Interviewer: A phenylalanine juts from a helix at the heart of this site, on a histidine phosphatase family protein from Actinomycetota.

The target sequence is MEIVLVRHGQPEWVRDDLNVDNPPLTSLGFRQAELVGRALEKEHFDQVWVSPLLRAQQTAAPLLQMLDLPLGEESTQAWLEEIRNPLWHGTPREKADAAYQEERSRPAEKRWDGLQDGEPVRDFVQRIHFGANLFLSERGITRSAQQLPVWNIEKPDQTILLIAHAGTNSVFINHMLGLTPTPWEWERFVIAHASINRLSSYEIGDGHTFGLTKLSDVEHLQADERTY

The starting minibinder, 86 residues long, is MPTSEEELIAYVRTLRNPSASEEEIREAVRRVGEAAKREGLTRKEFKQLFTGARYEIVKLLAKRSGDGDGEEEADEVLDEMLAALD

A model of the two together, with the target as the first chain:
């Protein structure tokens, strides 16, 4: 089977030097959404699921329209939501910049605490791992409870598309590969806006394992359309 | 025997079922606590496991009640599961 992961297009984090919570896409972000939609429109997906956040929903819209699939709640998986930031909407951009600077300067083990008044990274990683296991179990995909990342897959020919975020996608990749989590997975698996990422299963013993066959594939984007 | 994570997944699936009776929901809660006890989890270890599910549980409890945000109800469910570890 294959799990295809798309990161949302470029979002408008700052408008008029003020932070924007749950931002829409920029004009370039909408162009990236159209281009990733065209790149995927001829592929078959048994399921397409989208993060509830506006930037992910807007990124999914061109592809869902091309596939004649509903947009919104009917295509939404809540566990795909990005790590929750502090409520910065309408504050000066410098407030968010200072918080990220402080986080970046911490001892490594303190990165688990996340941003002040945001979702701790440890809680985010647990949310993605649990949400993934619940989502996968409902689709006949379960971990074999082994020391190694071996999965039982009832329908090994299915293909699933997830449209989400840098944080969500990187933690999900870590989980599927069975890697020890870190509080900086999105700095290990560097995923461009509107990039295509692929996990493909193959048989191993009497079960399956996943390989990361594509990471941050941007061949559908011109050089001036590629952003992080 | 199912793990506490497997029983917690089953509890969330029961909450998603709009036809699930209150008795089915209570039984699912009990099975999570029993599995955690069988595994020898500490209260801290179980709270960490529950945190992964909390986001989904809060949303589902809020939807079933129709009023409130589900946070207080999730805390009550956690306390009930933890009681099995005493």
């Amino acid at each position: 089977m294959e799990i295809v992961l798309v990161r949302h297009g470029q979002p408008e984090w700052v408008r008029d030097d003020l932070n924007v919570d749950n931002p829409p896409l920029t004009s370039l972000g909408f162009r990236q959404a159209e281009l990733v939609g065209r790149a995927l429109e001829k592929e078959h997906f048994d399921q397409v699921w989208v993060s509830p956040l506006l930037r992910a929903q807007q990124t999914a819209a061109p592809l869902l329209q091309m596939l004649d699939l509903p947009l919104g709640e009917e295509s939404t998986q809540a566990w795909l939501e990005e790590i929750r930031n502090p409520l910065w909407h309408g504050t000066p951009r410098e407030k968010a910049d200072a918080a990220y600077q402080e986080e970046r300067s911490r001892p490594a083990e303190k990165r688990w605490d996340g941003l002040q008044d945001g979702e701790p990274v440890r809680d985010f990683v647990q949310r993605i791992h649990f949400g993934a296991n619940l989502f996968l179990s409902e689709r006949g995909i379960t971990r074999s409870a082994q020391q190694l990342p071996v999965w039982n897959i009832e329908k090994p020919d299915q293909t699933i598309l997830l449209i989400a975020h840098a944080g969500t996608n990187s933690v999900f990749i870590n989980h599927m590969l069975g890697l020890t989590p870190t509080p900086w997975e999105w700095e290990r698996f560097v995923i461009a806006h509107a990039s295509i990422n692929r996990l493909s299963s193959y048989e191993i013993g009497d079960g399956h394992t996943f390989g990361l066959t594509k990471l941050s594939d941007v061949e559908h984007l011109q050089a001036d359309e590629r952003t992080y | 025997m199912p793990t506490s994570e497997e029983e917690l997944i089953a509890y969330v699936r029961t909450l998603r079922n709009p036809s699930a009776s209150e008795e089915e929901i209570r039984e699912a809660v009990r099975r999570v606590g029993e599995a955690a006890k069988r595994e020898g989890l500490t209260r801290k270890e179980f709270k960490q496991l529950f945190t992964g599910a909390r986001y989904e549980i809060v949303k589902l409890l809020a939807k079933r009640s129709g009023d409130g945000d589900g946070e207080e109800e999730a805390d009550e469910v956690l306390d009930e599961m933890l009681a099995a570890l005493d």

How do they meet?

Designer: That ring, the target's Phe130, touches Leu8, Ile9 and Val12 from the binder's first helix and Ala53 from its third. Every residue we discuss below position 60 is the binder's, and the rest are the target's. All structures and binding effects here are computed, and only experiments could confirm them. The best design so far is the template for each edit.

Interviewer: Could G52A cost the binder some of its grip?

Designer: Yes, the predicted grip loosens. Gly52, in the third helix, only grazes the target. Alanine rests against Gln126 and Phe130, but neighboring Thr51 loses Asp123. Even a methyl group may push the helix out of place.

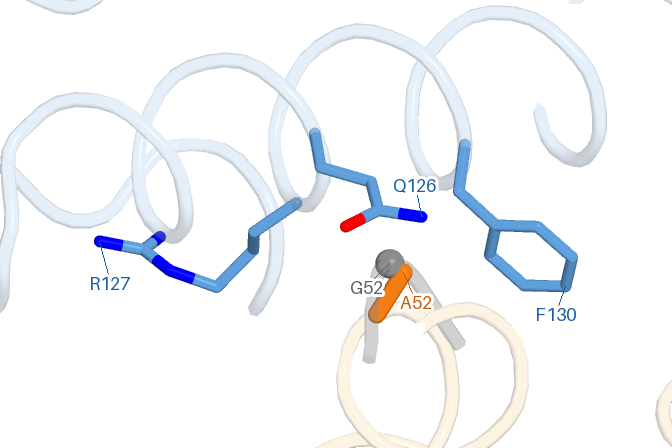
G52A near the target's Gln126, Arg127 and Phe130, with the old side chain gray, the new one orange and target residues blue. These views use one predicted model apiece and draw its polar contacts as dashes; the text follows the consensus of the predictions, so the two can differ.

Interviewer: How does I9P+E56R change binding?

Designer: It severely erodes predicted binding, leaving no reliable pose. Ile9 had nestled against Phe130, Asn133 and Leu134, while Glu56 only skimmed the target. Proline probably disrupts the first helix, though arginine may share the blame.

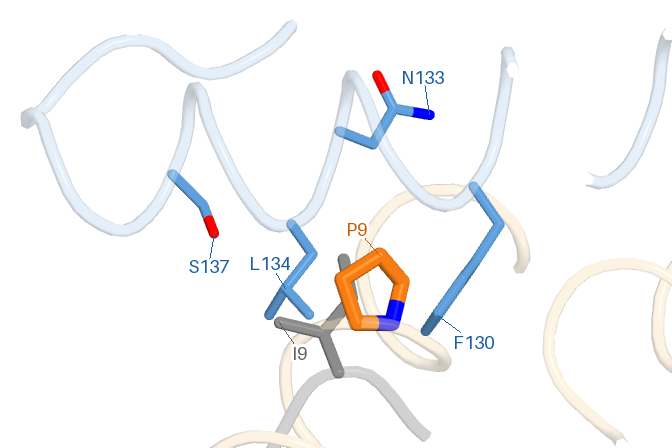
I9P beside the target's Phe130, Asn133 and Leu134.

Interviewer: Is T51V+I57V stronger or weaker?

Designer: Stronger, as predicted, so it becomes the template. Val51 leans on Asp123 just as threonine did, and position 57, also in the third helix, has no lasting target contact either way. The contacts don't explain the gain.

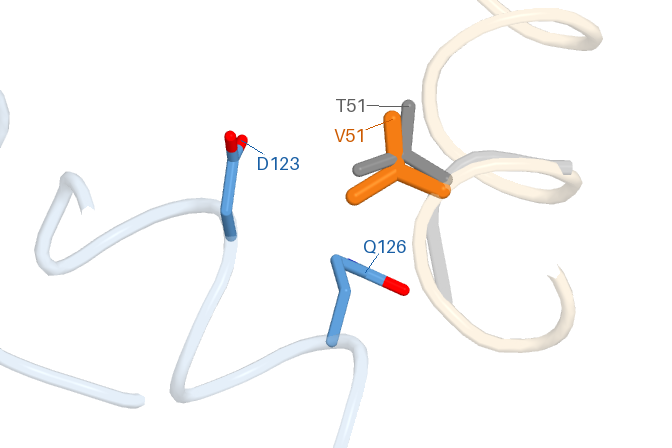
T51V beside the target's Asp123 and Gln126.

Interviewer: Does E5N+R16W retain, exceed or fall short of the template's binding?

Designer: It is predicted to fall far short. The first helix loses two polar links: Glu5's hydrogen bond to Asn133 and Arg16's salt bridge to Glu138. The shorter asparagine hardly reaches, and tryptophan touches Glu138 without pairing its charge. Arg13 also leaves Leu134.

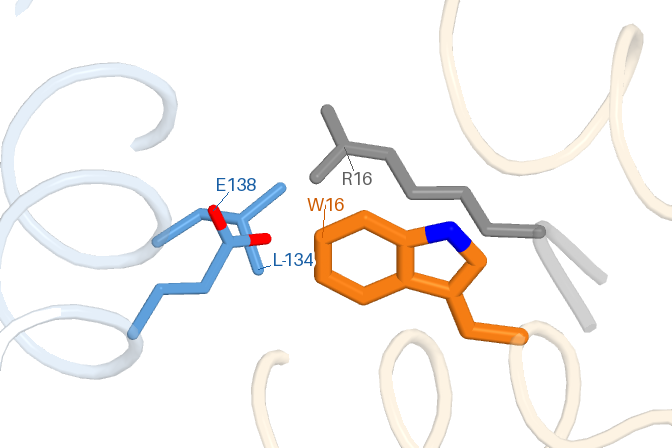
R16W beside the target's Leu134 and Glu138.

Interviewer: Could I9N+A53M weaken the hold?

Designer: Yes, the modelled hold weakens sharply, and no dependable pose emerges. Both original residues touch Phe130. Asparagine brings a polar group to that greasy patch and methionine adds bulk, so either might be responsible.

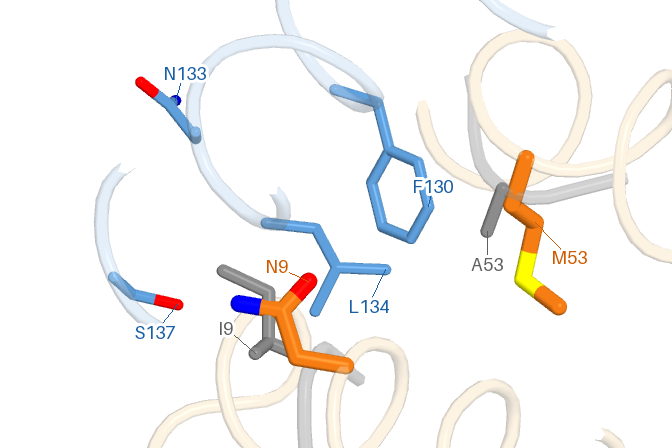
I9N+A53M around the target's Phe130, Asn133 and Leu134.

Interviewer: What does G52E+A53F do to binding?

Designer: Predicted binding drops steeply, with no convincing placement. Two tiny residues facing the Phe130 region become large ones, one of them charged. Crowding is a plausible cause.

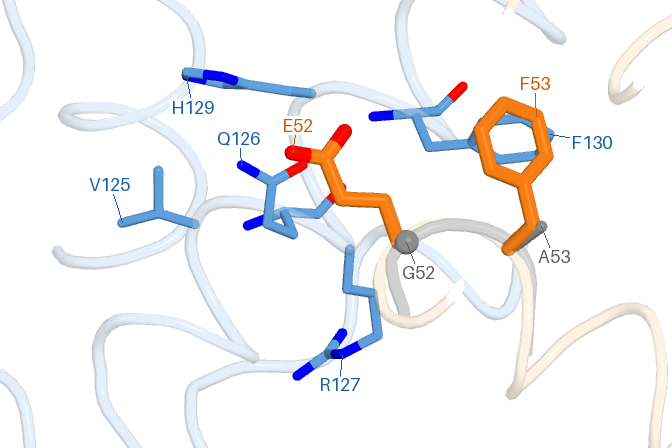
G52E+A53F laid onto the earlier design's pose, near the target's Gln126, Arg127 and Phe130.

Interviewer: And A53T alone, stronger or weaker?

Designer: Weaker in the prediction. Threonine still touches Phe130, as alanine did. Its branched, partly polar side chain may fit the ring less well, and it generally suits helices less.

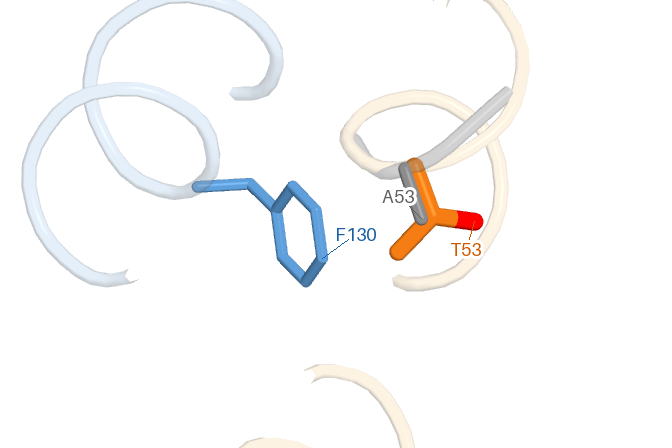
A53T beside the target's Phe130.

Interviewer: Where does E56L stand against the template?

Designer: It exceeds it in predicted binding and is carried forward. Glu56 had no stable contact in this template, whereas leucine brushes Phe130 and Leu134. Arg13 also gains a salt bridge to Glu138. Replacing a charge with a nonpolar group probably suits the edge of this hydrophobic patch.

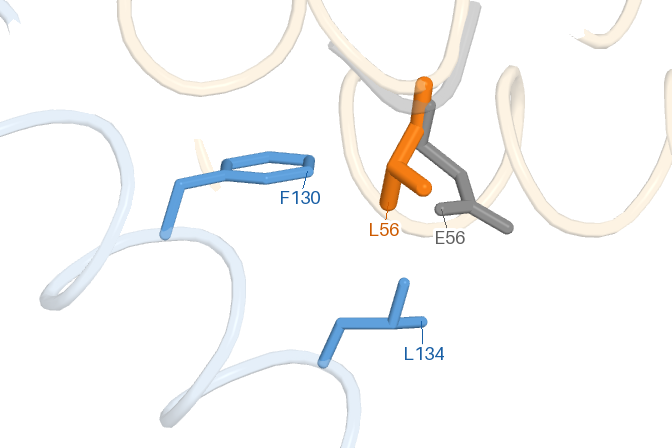
E56L near the target's Phe130 and Leu134.

Interviewer: Could E5S+R16Y cost some grip?

Designer: Yes, a great deal is expected to go, and the pose becomes uncertain. Serine is probably too short for Glu5's bond to Asn133, and tyrosine lacks the charge that Arg16 offers Glu138. These positions again change together, so their shares are unknown.

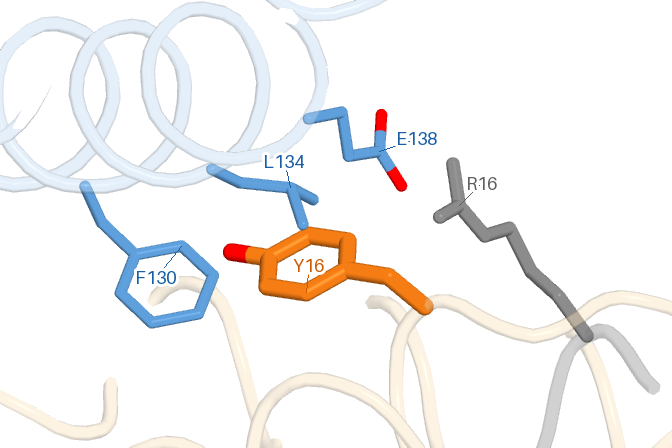
R16Y laid onto the earlier design's pose, near the target's Phe130, Leu134 and Glu138.

Interviewer: How does A53D+Y55N affect binding?

Designer: It greatly erodes computed binding. Tyr55, in the third helix, had lain against Ala78, Arg84 and Arg127 and hydrogen-bonded to Glu81. Asparagine merely grazes Arg84, while Asp53 puts a charge against Phe130, likely a poor match. Arg13 loses its salt bridge, and new contacts from Val12 and Gln48 don't compensate.

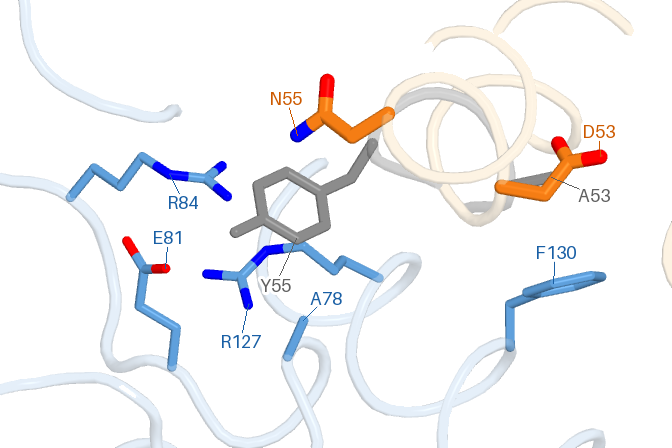
A53D+Y55N near the target's Glu81, Arg84, Arg127 and Phe130.

Interviewer: Stronger or weaker for G52Y+Y55W?

Designer: Much weaker by prediction, without a trustworthy pose. Tyrosine puts a ring where even alanine fared poorly, and tryptophan lacks the hydroxyl Tyr55 can offer Glu81. Both may add too much bulk.

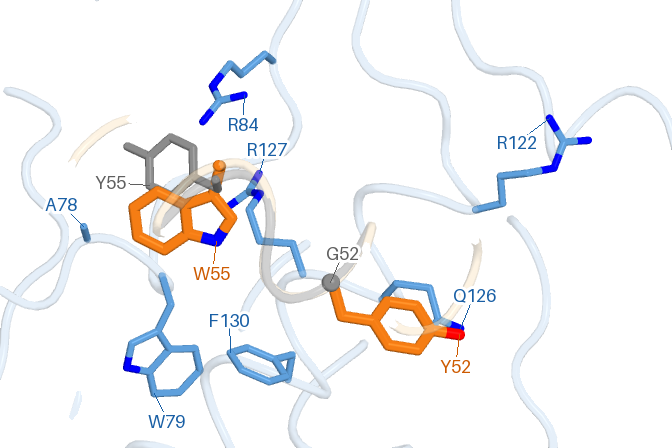
G52Y+Y55W laid onto the earlier design's pose, near the target's Arg84, Gln126, Arg127 and Phe130.

Interviewer: Does I9V+V51A match the template, beat it or trail it?

Designer: It trails far behind in modelled binding. Val9 keeps Phe130 and Leu134 but loses Asn133, and Ala51 gives up Asp123, just skimming Gln126. Other contacts shift, with Leu56 reaching Trp79 and Tyr55 leaving Arg84. Trimming both side chains may let the binder settle less snugly.

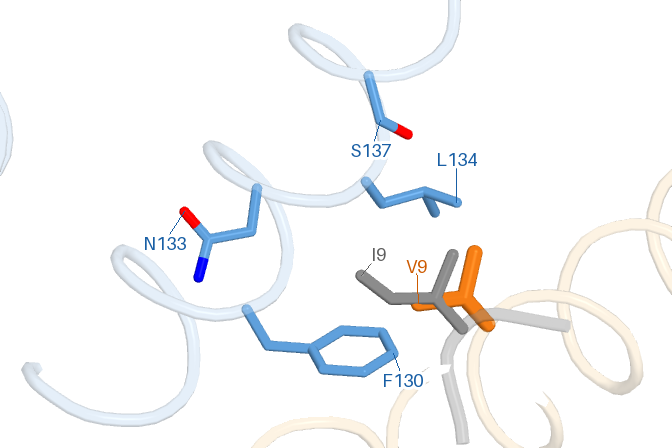
I9V beside the target's Phe130, Asn133 and Leu134.

Interviewer: Could N17D loosen the grip?

Designer: No, the predicted grip stays about as before, and the template keeps Asn17. Neither residue at this loop position makes lasting contact with the target, which likely explains the tolerance.

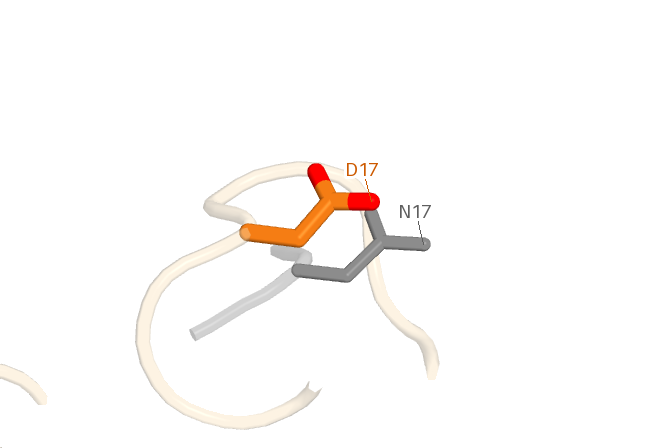
N17D, with no target residue close enough to be drawn.

Interviewer: What happens to binding with I9L+Y55K?

Designer: It is predicted to erode badly. Leucine touches the same target residues as Ile9. Lysine forms a salt bridge with Glu81 but gives up tyrosine's packing. Arg13 trades Leu134 and Glu138 for a hydrogen bond to Ser137, and Gln48 bonds to Asp123. The lost packing or leucine's different shape could outweigh the new bonds.

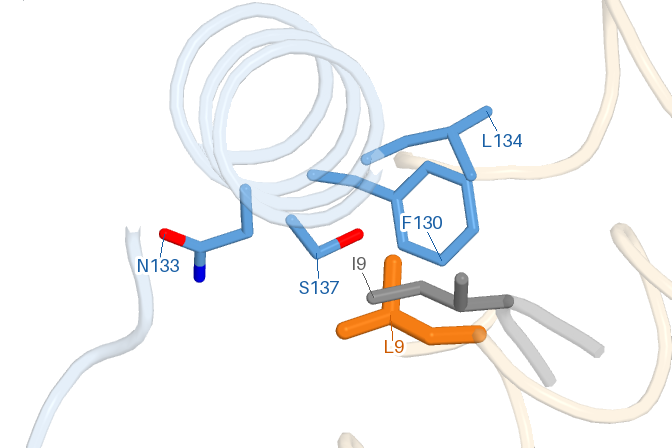
I9L beside the target's Phe130, Asn133 and Leu134.

Interviewer: Which word fits A20S+Y55R, stronger or weaker?

Designer: Stronger, by the prediction, and both edits join the template. Arg55 forms salt bridges with Glu81 and Glu119 and still lies against Arg127, despite the like charges of that residue and Arg84. Gln48 engages Arg122 and Asp123, though Arg13 loses its salt bridge. Loop position 20 stays clear of the target, so arginine is the likelier contributor.

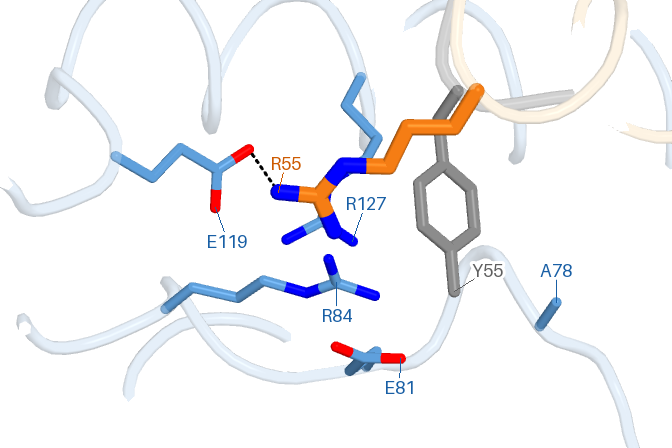
Y55R among the target's Glu81, Arg84, Glu119 and Arg127.

Interviewer: Does R55H retain that binding, exceed it or fall short?

Designer: It falls short in the prediction. Histidine rests on Ala78 and Arg127 but makes neither salt bridge, and Gln48 shifts its packing from Arg122 to Gln126. This lone edit suggests that arginine's reach and charge matter.

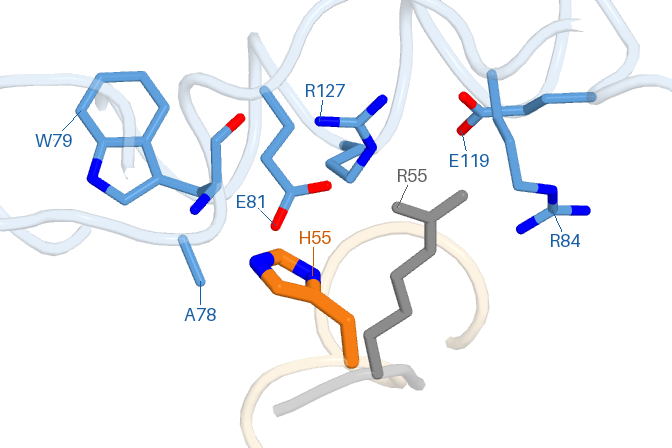
R55H among the target's Ala78, Glu81, Glu119 and Arg127.

Interviewer: Could E5M+L8W take away some grip?

Designer: Yes, the expected grip loosens drastically, and no credible pose remains. Methionine cannot reproduce Glu5's hydrogen bond to Asn133, and tryptophan may be too large for Leu8's place against Phe130.

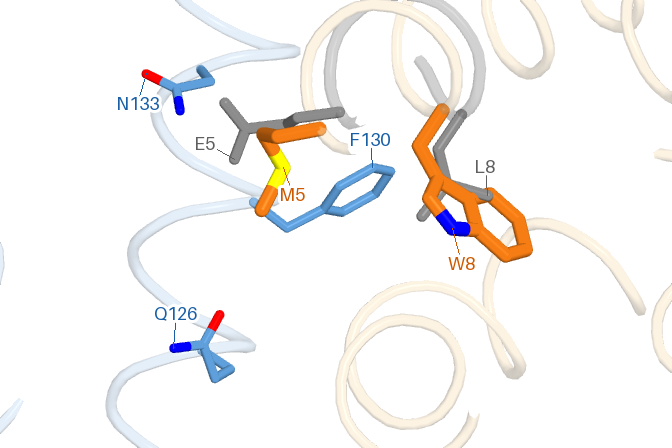
E5M+L8W near the target's Gln126, Phe130 and Asn133.

Interviewer: Which design is best overall?

Designer: The one carrying A20S+T51V+Y55R+E56L+I57V. Its predicted binding is far better than the start's, and its interface is modelled with confidence.

Its sequence is MPTSEEELIAYVRTLRNPSSSEEEIREAVRRVGEAAKREGLTRKEFKQLFVGARRLVVKLLAKRSGDGDGEEEADEVLDEMLAALD

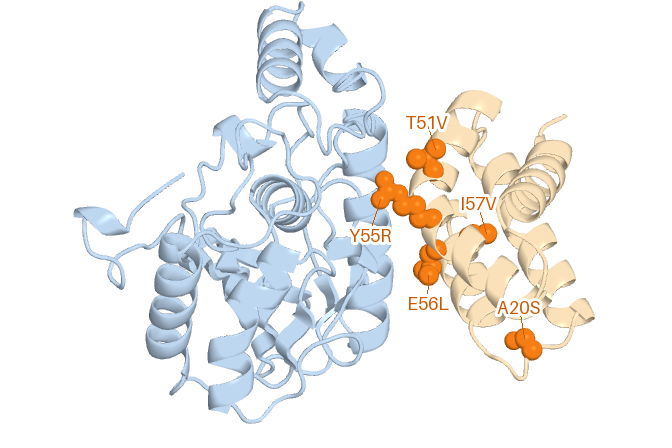
The whole final complex, with the target pale blue, the binder pale orange and side chains that differ from the start as orange spheres.

Interviewer: So what does this target want from a binder?

Designer: The predictions favor a close, nonpolar fit around the target's Phe130 and Leu134, from the binder's Leu8, Ile9 and Val12, with leucine at 56 nearby. Positions 52 and 53 do best as glycine and alanine, and Val51 rests on Asp123.

Around that core, they favor long polar side chains: Glu5 for Asn133, Arg16 for Glu138, Gln48 for Arg122 and Asp123, and Arg55 to span Glu81 and Glu119. They discourage bulk at 52 and 53, polar groups at 53, and giving up arginine's salt bridges at 55. Replacing Glu5, Leu8, Ile9 or Arg16 also looks risky, although that evidence comes only from paired edits.